# Shaping a nanobody against a PUA domain

The starting design is a 116-residue nanobody that sits against a helix, a strand and the nearby loops of its target, the PUA domain of probable tRNA pseudouridine synthase B from Methanosarcina mazei. All structures and binding effects here are computed, not measured.

Target sequence: LPKIILRDSAVDAICSGASLAVPGITGLDSNLAEGELTGLFTLKGELVALAKAKMTTEEILKASAGIAASPIRVLM

Starting nanobody: EVQLVESGGGLVQPGRSLTLSCAASGFTSEINAMGWYRQAPGKQRELVAAILGSLTYYADSVKGRFTISRDNAKNSIYLQMNSLRPEDTALYYCAARTYSEALIYWGQGTQVTVSS

Numbering runs sequentially along each chain, without an antibody scheme. The binder's framework Leu47 and CDR2 residues Ala50, Leu52, Leu55 and Tyr57 gather around target Leu61. Binder Asn32 in CDR1 and Arg97 in CDR3 hydrogen-bond to the target's backbone, while other CDR3 residues meet target Arg7, Thr26 and Ser64.

Every swap is in the binder, and each mutant is compared with the reference, the best design so far.

## Around target Leu61 and Ser64

True or false: swapping alanine 50 to tryptophan changes binding very little. False; predicted binding deteriorates sharply. Ala50 rests against target Leu61, and the mutant cannot be placed reliably on the target. The bulky indole probably does not fit where a methyl group does.

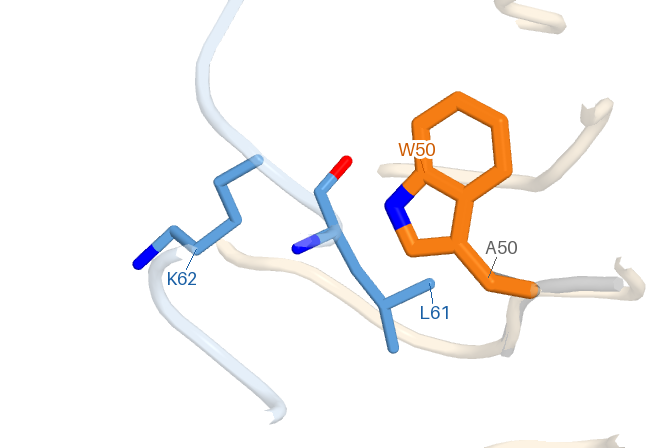
Alanine 50 to tryptophan, overlaid on the reference pose, with the old side chain gray, the new one orange, and target Leu61 and Lys62 blue. Here and below, any dashes link polar atoms that lie close in one sampled model; the discussion ignores those that don't recur across predictions.

Does isoleucine 104 to alanine make the association less stable? Yes, it is predicted to be less stable. Ile104 lies against target Ser64, which alanine may be too short to reach, although the mutant's placement is uncertain.

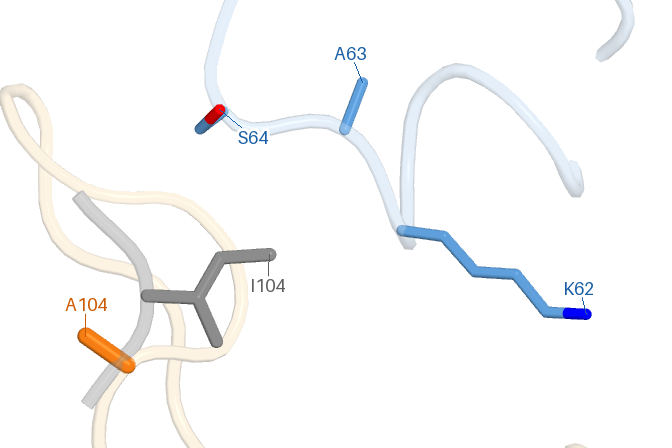
Isoleucine 104 to alanine, beside target Lys62, Ala63 and Ser64.

Would asparagine 32 to glutamine, arginine 97 to asparagine and isoleucine 104 to valine hurt the binder's grip? Yes, the modelled grip weakens greatly. In the reference, Asn32 bonds to the backbone of target Ile25, Arg97 to that of target Ile60 and Ala63, and Ile104 meets target Ser64. The mutant has no dependable structure, and no one swap can be blamed.

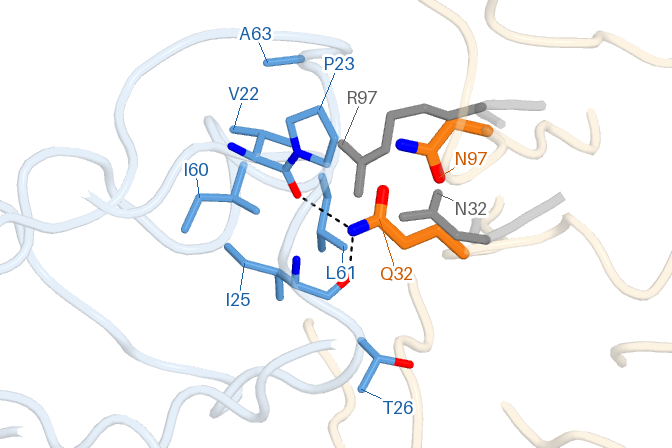
Arginine 97 to asparagine and asparagine 32 to glutamine, near target Val22, Ile25, Ile60 and Ala63.

Which way do leucine 52 to isoleucine, arginine 97 to lysine and leucine 103 to valine shift affinity? Downward; predicted affinity drops steeply. Leu52 covers target Thr26 through Leu28 and Leu61, Arg97 bonds to target backbone, and Leu103 grazes target Ser64. These conservative swaps still alter branching and hydrogen bonding, perhaps explaining why no clear binding mode emerges.

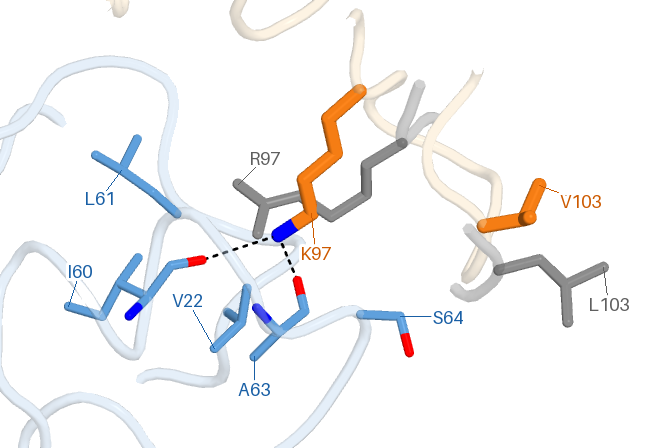
Arginine 97 to lysine and leucine 103 to valine, near target Val22, Ile60, Ala63 and Ser64.

Is leucine 103 to arginine likely to hurt the interaction? No, it is predicted to help greatly, and this mutant becomes the reference. Either side chain only brushes target Ser64, so direct contacts do not explain the gain. Elsewhere, Arg97 gains a hydrogen bond to the backbone of target Leu61 and Tyr99 settles against target Thr26, while Ala102 loses its backbone bond to target Ser64.

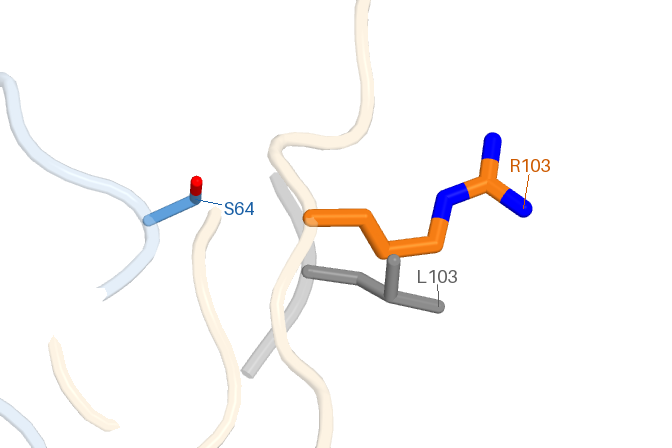
Leucine 103 to arginine, beside target Ser64.

## The target strand and its neighboring loops

Is binding impaired by asparagine 32 to valine, leucine 52 to glutamine and tyrosine 57 to phenylalanine? Yes, predicted binding is severely impaired, with no trustworthy placement. Valine and phenylalanine side chains cannot form the old hydrogen bonds to target Ile25 and Glu58, and glutamine brings a polar group to a greasy patch. Any of these could contribute.

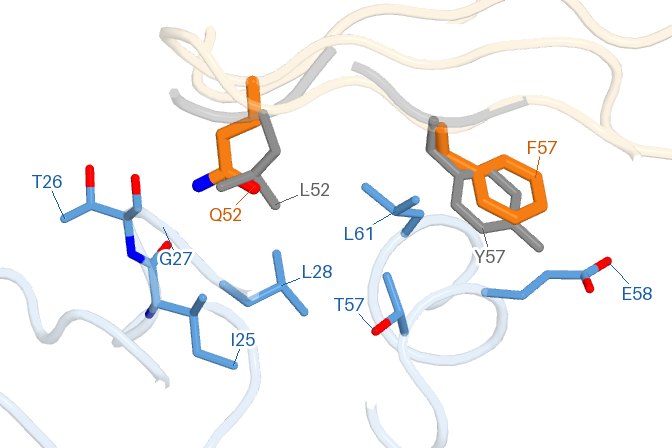
Leucine 52 to glutamine and tyrosine 57 to phenylalanine, overlaid on the reference pose near target Leu28, Glu58 and Leu61.

True or false: arginine 97 to tyrosine, tyrosine 99 to leucine and alanine 102 to tyrosine change binding very little. False; computed binding deteriorates badly. The swaps replace Arg97, which bonds to target backbone, and Tyr99, which bonds to target Thr26, and add bulk where Ala102 skims target Ser64 and Ala65. How the mutant sits is unresolved.

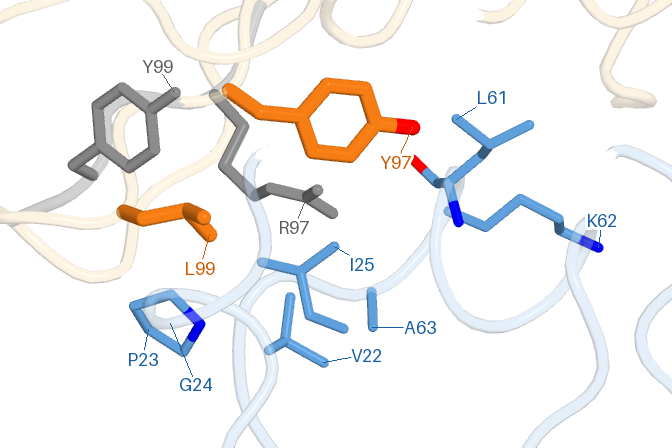
Arginine 97 to tyrosine and tyrosine 99 to leucine, overlaid on the reference pose near target Val22, Ile25, Leu61 and Ala63.

Do glycine 53 to asparagine, tyrosine 99 to tryptophan and arginine 103 to lysine destabilize the association? Yes, it is predicted to be far less stable, and its geometry is uncertain. Gly53 and Arg103 make only glancing contacts, whereas Tyr99 leans on target Arg7 and bonds to target Thr26. Losing its hydroxyl may matter, as may losing Arg103.

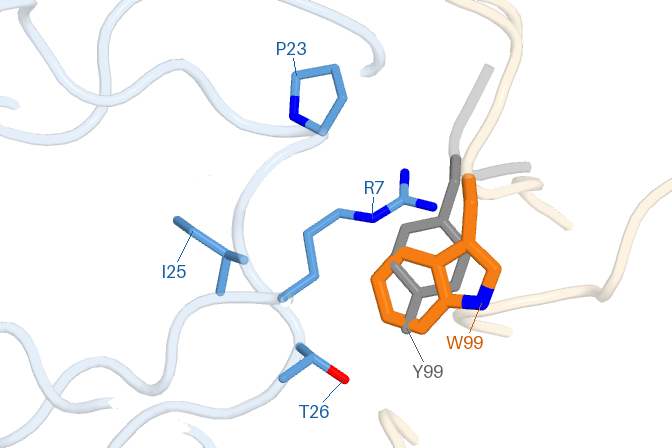
Tyrosine 99 to tryptophan, near target Arg7, Pro23, Ile25 and Thr26.

Would asparagine 32 to arginine, arginine 97 to threonine and alanine 102 to aspartate hurt the grip? No, the predicted grip improves, and all three enter the reference. Arg32 keeps the backbone bond to target Ile25 and also lies against target Val22. Thr97 trades arginine's backbone bonds for contact with target Ser64, to which Asp102 now hydrogen-bonds. Together these apparently outweigh Leu47 easing off target Leu61 and Ile104 off target Ser64.

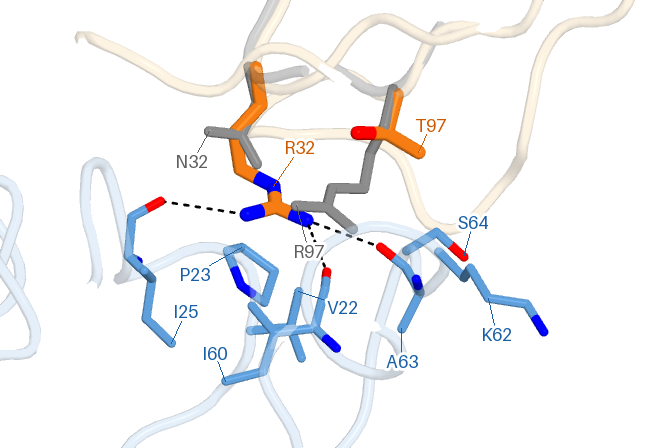
Arginine 97 to threonine and asparagine 32 to arginine, near target Val22, Ile25, Ala63 and Ser64.

## The CDR2 flank and the CDR3 loop

In which direction do glutamate 30 to aspartate, leucine 55 to histidine and arginine 103 to tyrosine shift affinity? Downward; predicted affinity falls a long way. Leu55 spans target Leu28, Ser30 and Leu61, but His55 meets only target Gly27, suggesting lost hydrophobic cover. Asp30 gives up a faint contact with target Arg7, and a new bond from the Tyr103 backbone to target Ser64 does not compensate.

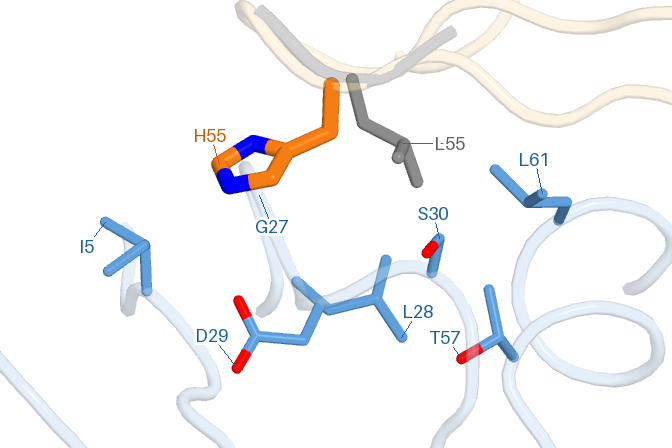
Leucine 55 to histidine, near target Gly27, Leu28, Ser30 and Leu61.

Are leucine 55 to lysine, glutamate 101 to asparagine and aspartate 102 to threonine likely to hurt the interaction? Yes, the predicted harm is large, and no convincing complex forms. Glu101 hardly reaches the target, so likelier causes are a charge beside target Leu28 and Leu61 or disruption of the Asp102 bond to target Ser64.

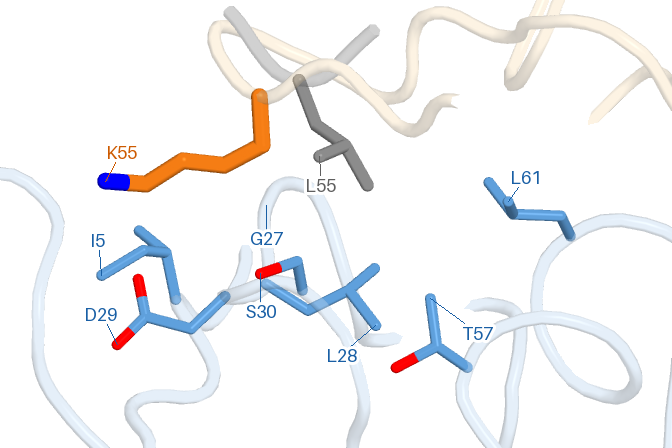
Leucine 55 to lysine, near target Leu28, Ser30 and Leu61.

Is binding impaired by arginine 32 to glutamine, leucine 55 to asparagine and tyrosine 99 to glutamate? Yes, modelled binding is heavily impaired. The old side chains cover target Val22, Leu28, Leu61 and Arg7, among others. Their smaller polar replacements probably cover less, though the mutant's contacts cannot be established.

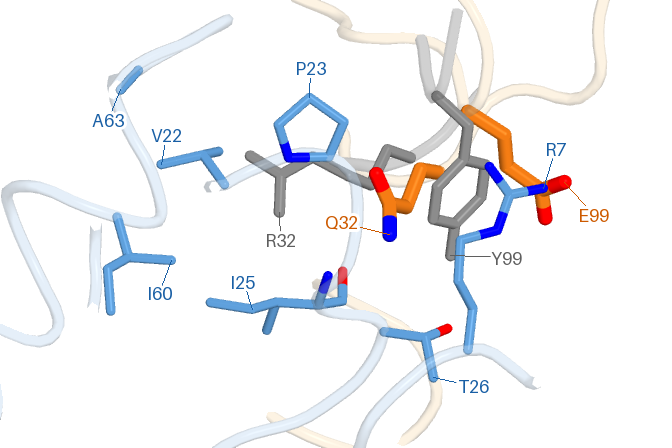
Arginine 32 to glutamine and tyrosine 99 to glutamate, overlaid on the reference pose near target Arg7, Val22, Ile25 and Thr26.

True or false: arginine 32 to glutamine, threonine 56 to isoleucine and aspartate 102 to proline change binding very little. False; predicted binding deteriorates. Gln32 bonds to the backbone of target Val22 and Ile25 but lacks arginine's packing, and Pro102 loses the bond to target Ser64. Position 56 makes no lasting contact either way. Meanwhile, Leu52 gains contact with target Ile25, and Tyr57 loses it with target Thr57.

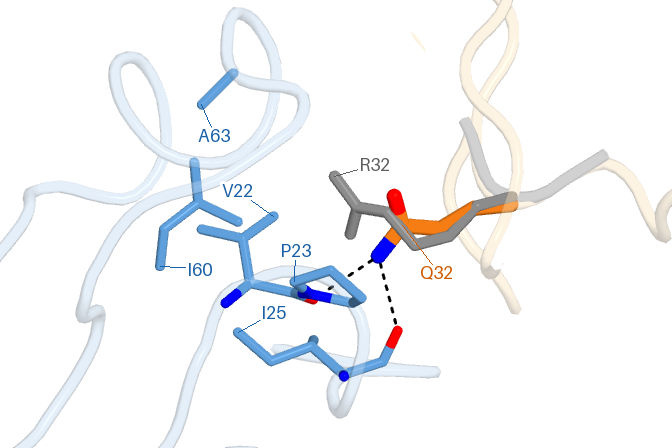
Arginine 32 to glutamine, near target Val22, Pro23 and Ile25.

Does serine 100 to threonine make the association less stable? No, computed stability is about the same, and the reference keeps serine. Neither residue consistently touches the target, which probably makes the extra methyl harmless.

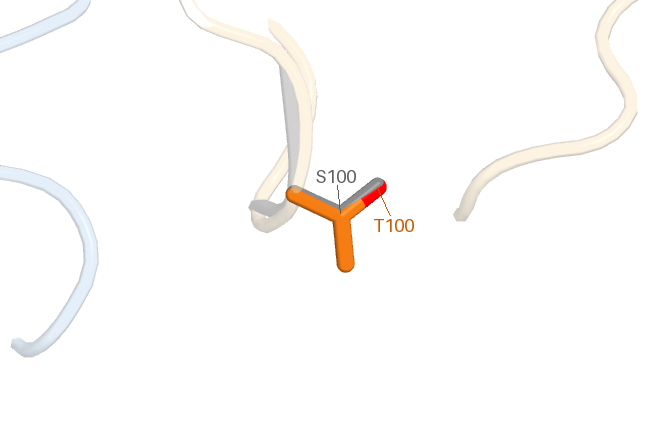
Serine 100 to threonine, with no target residue close enough to draw.

Would leucine 55 to methionine hurt the grip? No, binding is expected to hold roughly steady, and leucine stays. Methionine, also hydrophobic, retains contact with target Leu28 and Leu61. That seems sufficient, even though it lets go of target Ser30 and Tyr57 parts from target Thr57.

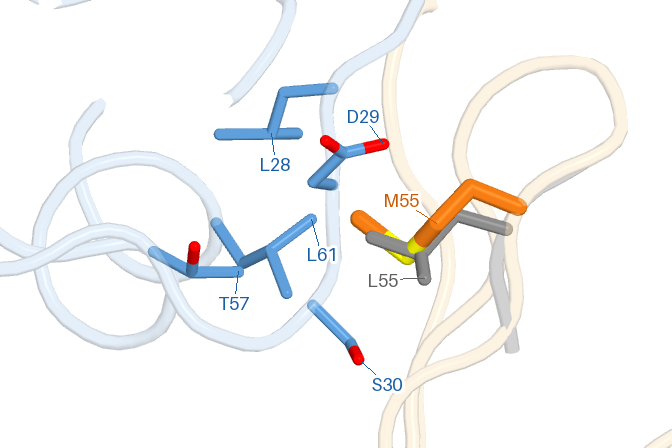
Leucine 55 to methionine, near target Leu28, Ser30 and Leu61.

Which way do leucine 55 to aspartate, tyrosine 99 to tryptophan and isoleucine 104 to valine move affinity? Downward; predicted affinity drops sharply, leaving the pose in doubt. Aspartate puts a charge where Leu55 meets the target's leucines, and tryptophan may forfeit the bond to target Thr26. Ile104 only skims target Lys62 and Ser64 here, but the effects cannot be separated.

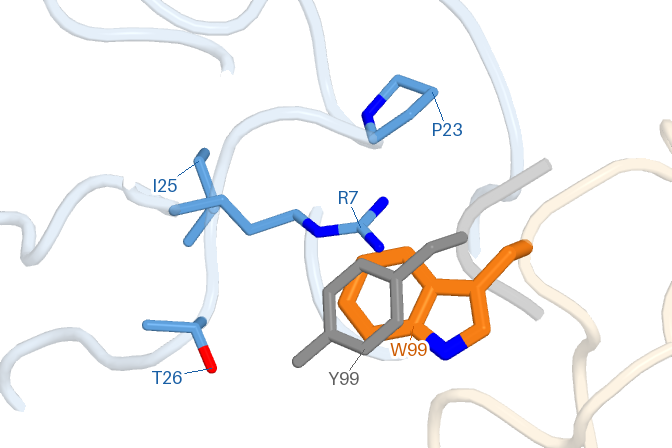
Tyrosine 99 to tryptophan, beside target Arg7 and Thr26.

## The end of the target helix

Are alanine 33 to valine, threonine 56 to arginine and isoleucine 104 to lysine likely to hurt the interaction? No, they are predicted to help, and all three are carried forward. Val33 presses on target Leu61, which alanine scarcely reaches. Lys104 bonds to the backbone of target Lys62, plausibly because carbonyls exposed at a helix end suit a positive donor. Arg32 gains contact with target Pro23, while Arg56 has no stable target partner. No single swap can be credited.

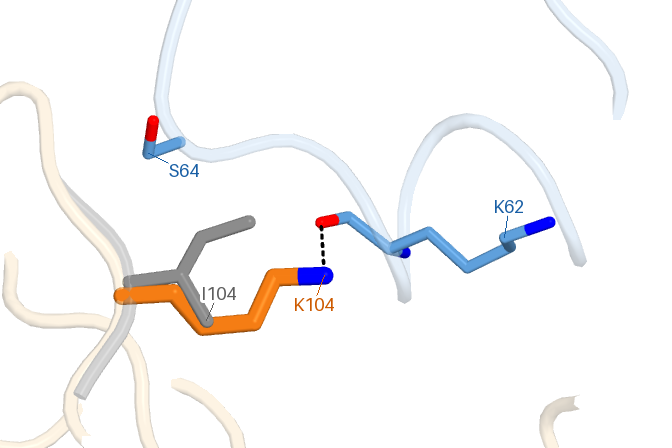
Isoleucine 104 to lysine, beside target Lys62 and Ser64.

Is binding impaired by arginine 32 to glutamine, threonine 97 to isoleucine and lysine 104 to alanine? Yes, predicted binding is greatly impaired. In the reference, Arg32 bonds to the backbone of target Val22, Ile25 and Ala63, Lys104 to that of target Lys62, and Thr97 touches target Ser64. Removing both long, charged donors is a plausible cause, though the mutant's structure is unreliable.

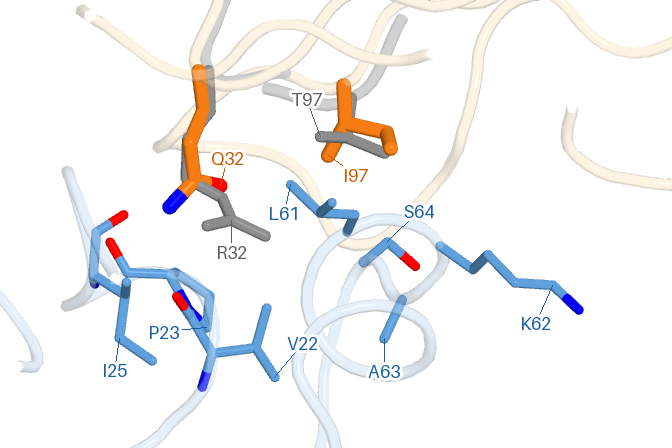
Arginine 32 to glutamine and threonine 97 to isoleucine, overlaid on the reference pose near target Val22, Ile25, Ala63 and Ser64.

## The whole interface

The best design carries Arg32, Val33, Arg56, Thr97, Asp102, Arg103 and Lys104, and is predicted to bind far better than the start.

Its sequence: EVQLVESGGGLVQPGRSLTLSCAASGFTSEIRVMGWYRQAPGKQRELVAAILGSLRYYADSVKGRFTISRDNAKNSIYLQMNSLRPEDTALYYCAATTYSEDRKYWGQGTQVTVSS

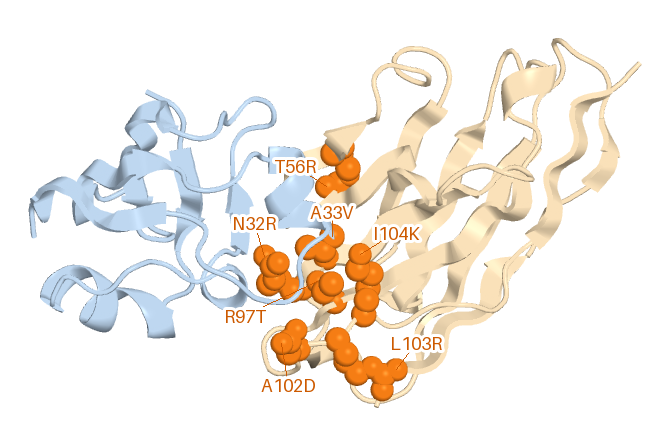
The final complex, with the target pale blue, the binder pale orange, and side chains that differ from the start as orange spheres.

The predictions favor a snug hydrophobic cover over target Leu61 and Leu28, built from binder Val33, Ala50, Leu52, Leu55 and Tyr57. They favor keeping position 50 small and position 55 leucine or methionine. Every mutant with a polar or charged residue at 55 fares badly, though each carries other swaps too.

Around that core, they favor hydrogen bonds: long, positive Arg32 and Lys104 reaching the target's backbone, Tyr57 reaching target Glu58, Tyr99 reaching target Thr26, and Asp102 reaching target Ser64, which compact Thr97 also touches. Arginine at 103 is favored on its own, for unclear reasons. The swaps to avoid are tryptophan at 50, alanine at 104 and, judging only from combined mutants, glutamine at 32 or replacement of Tyr99.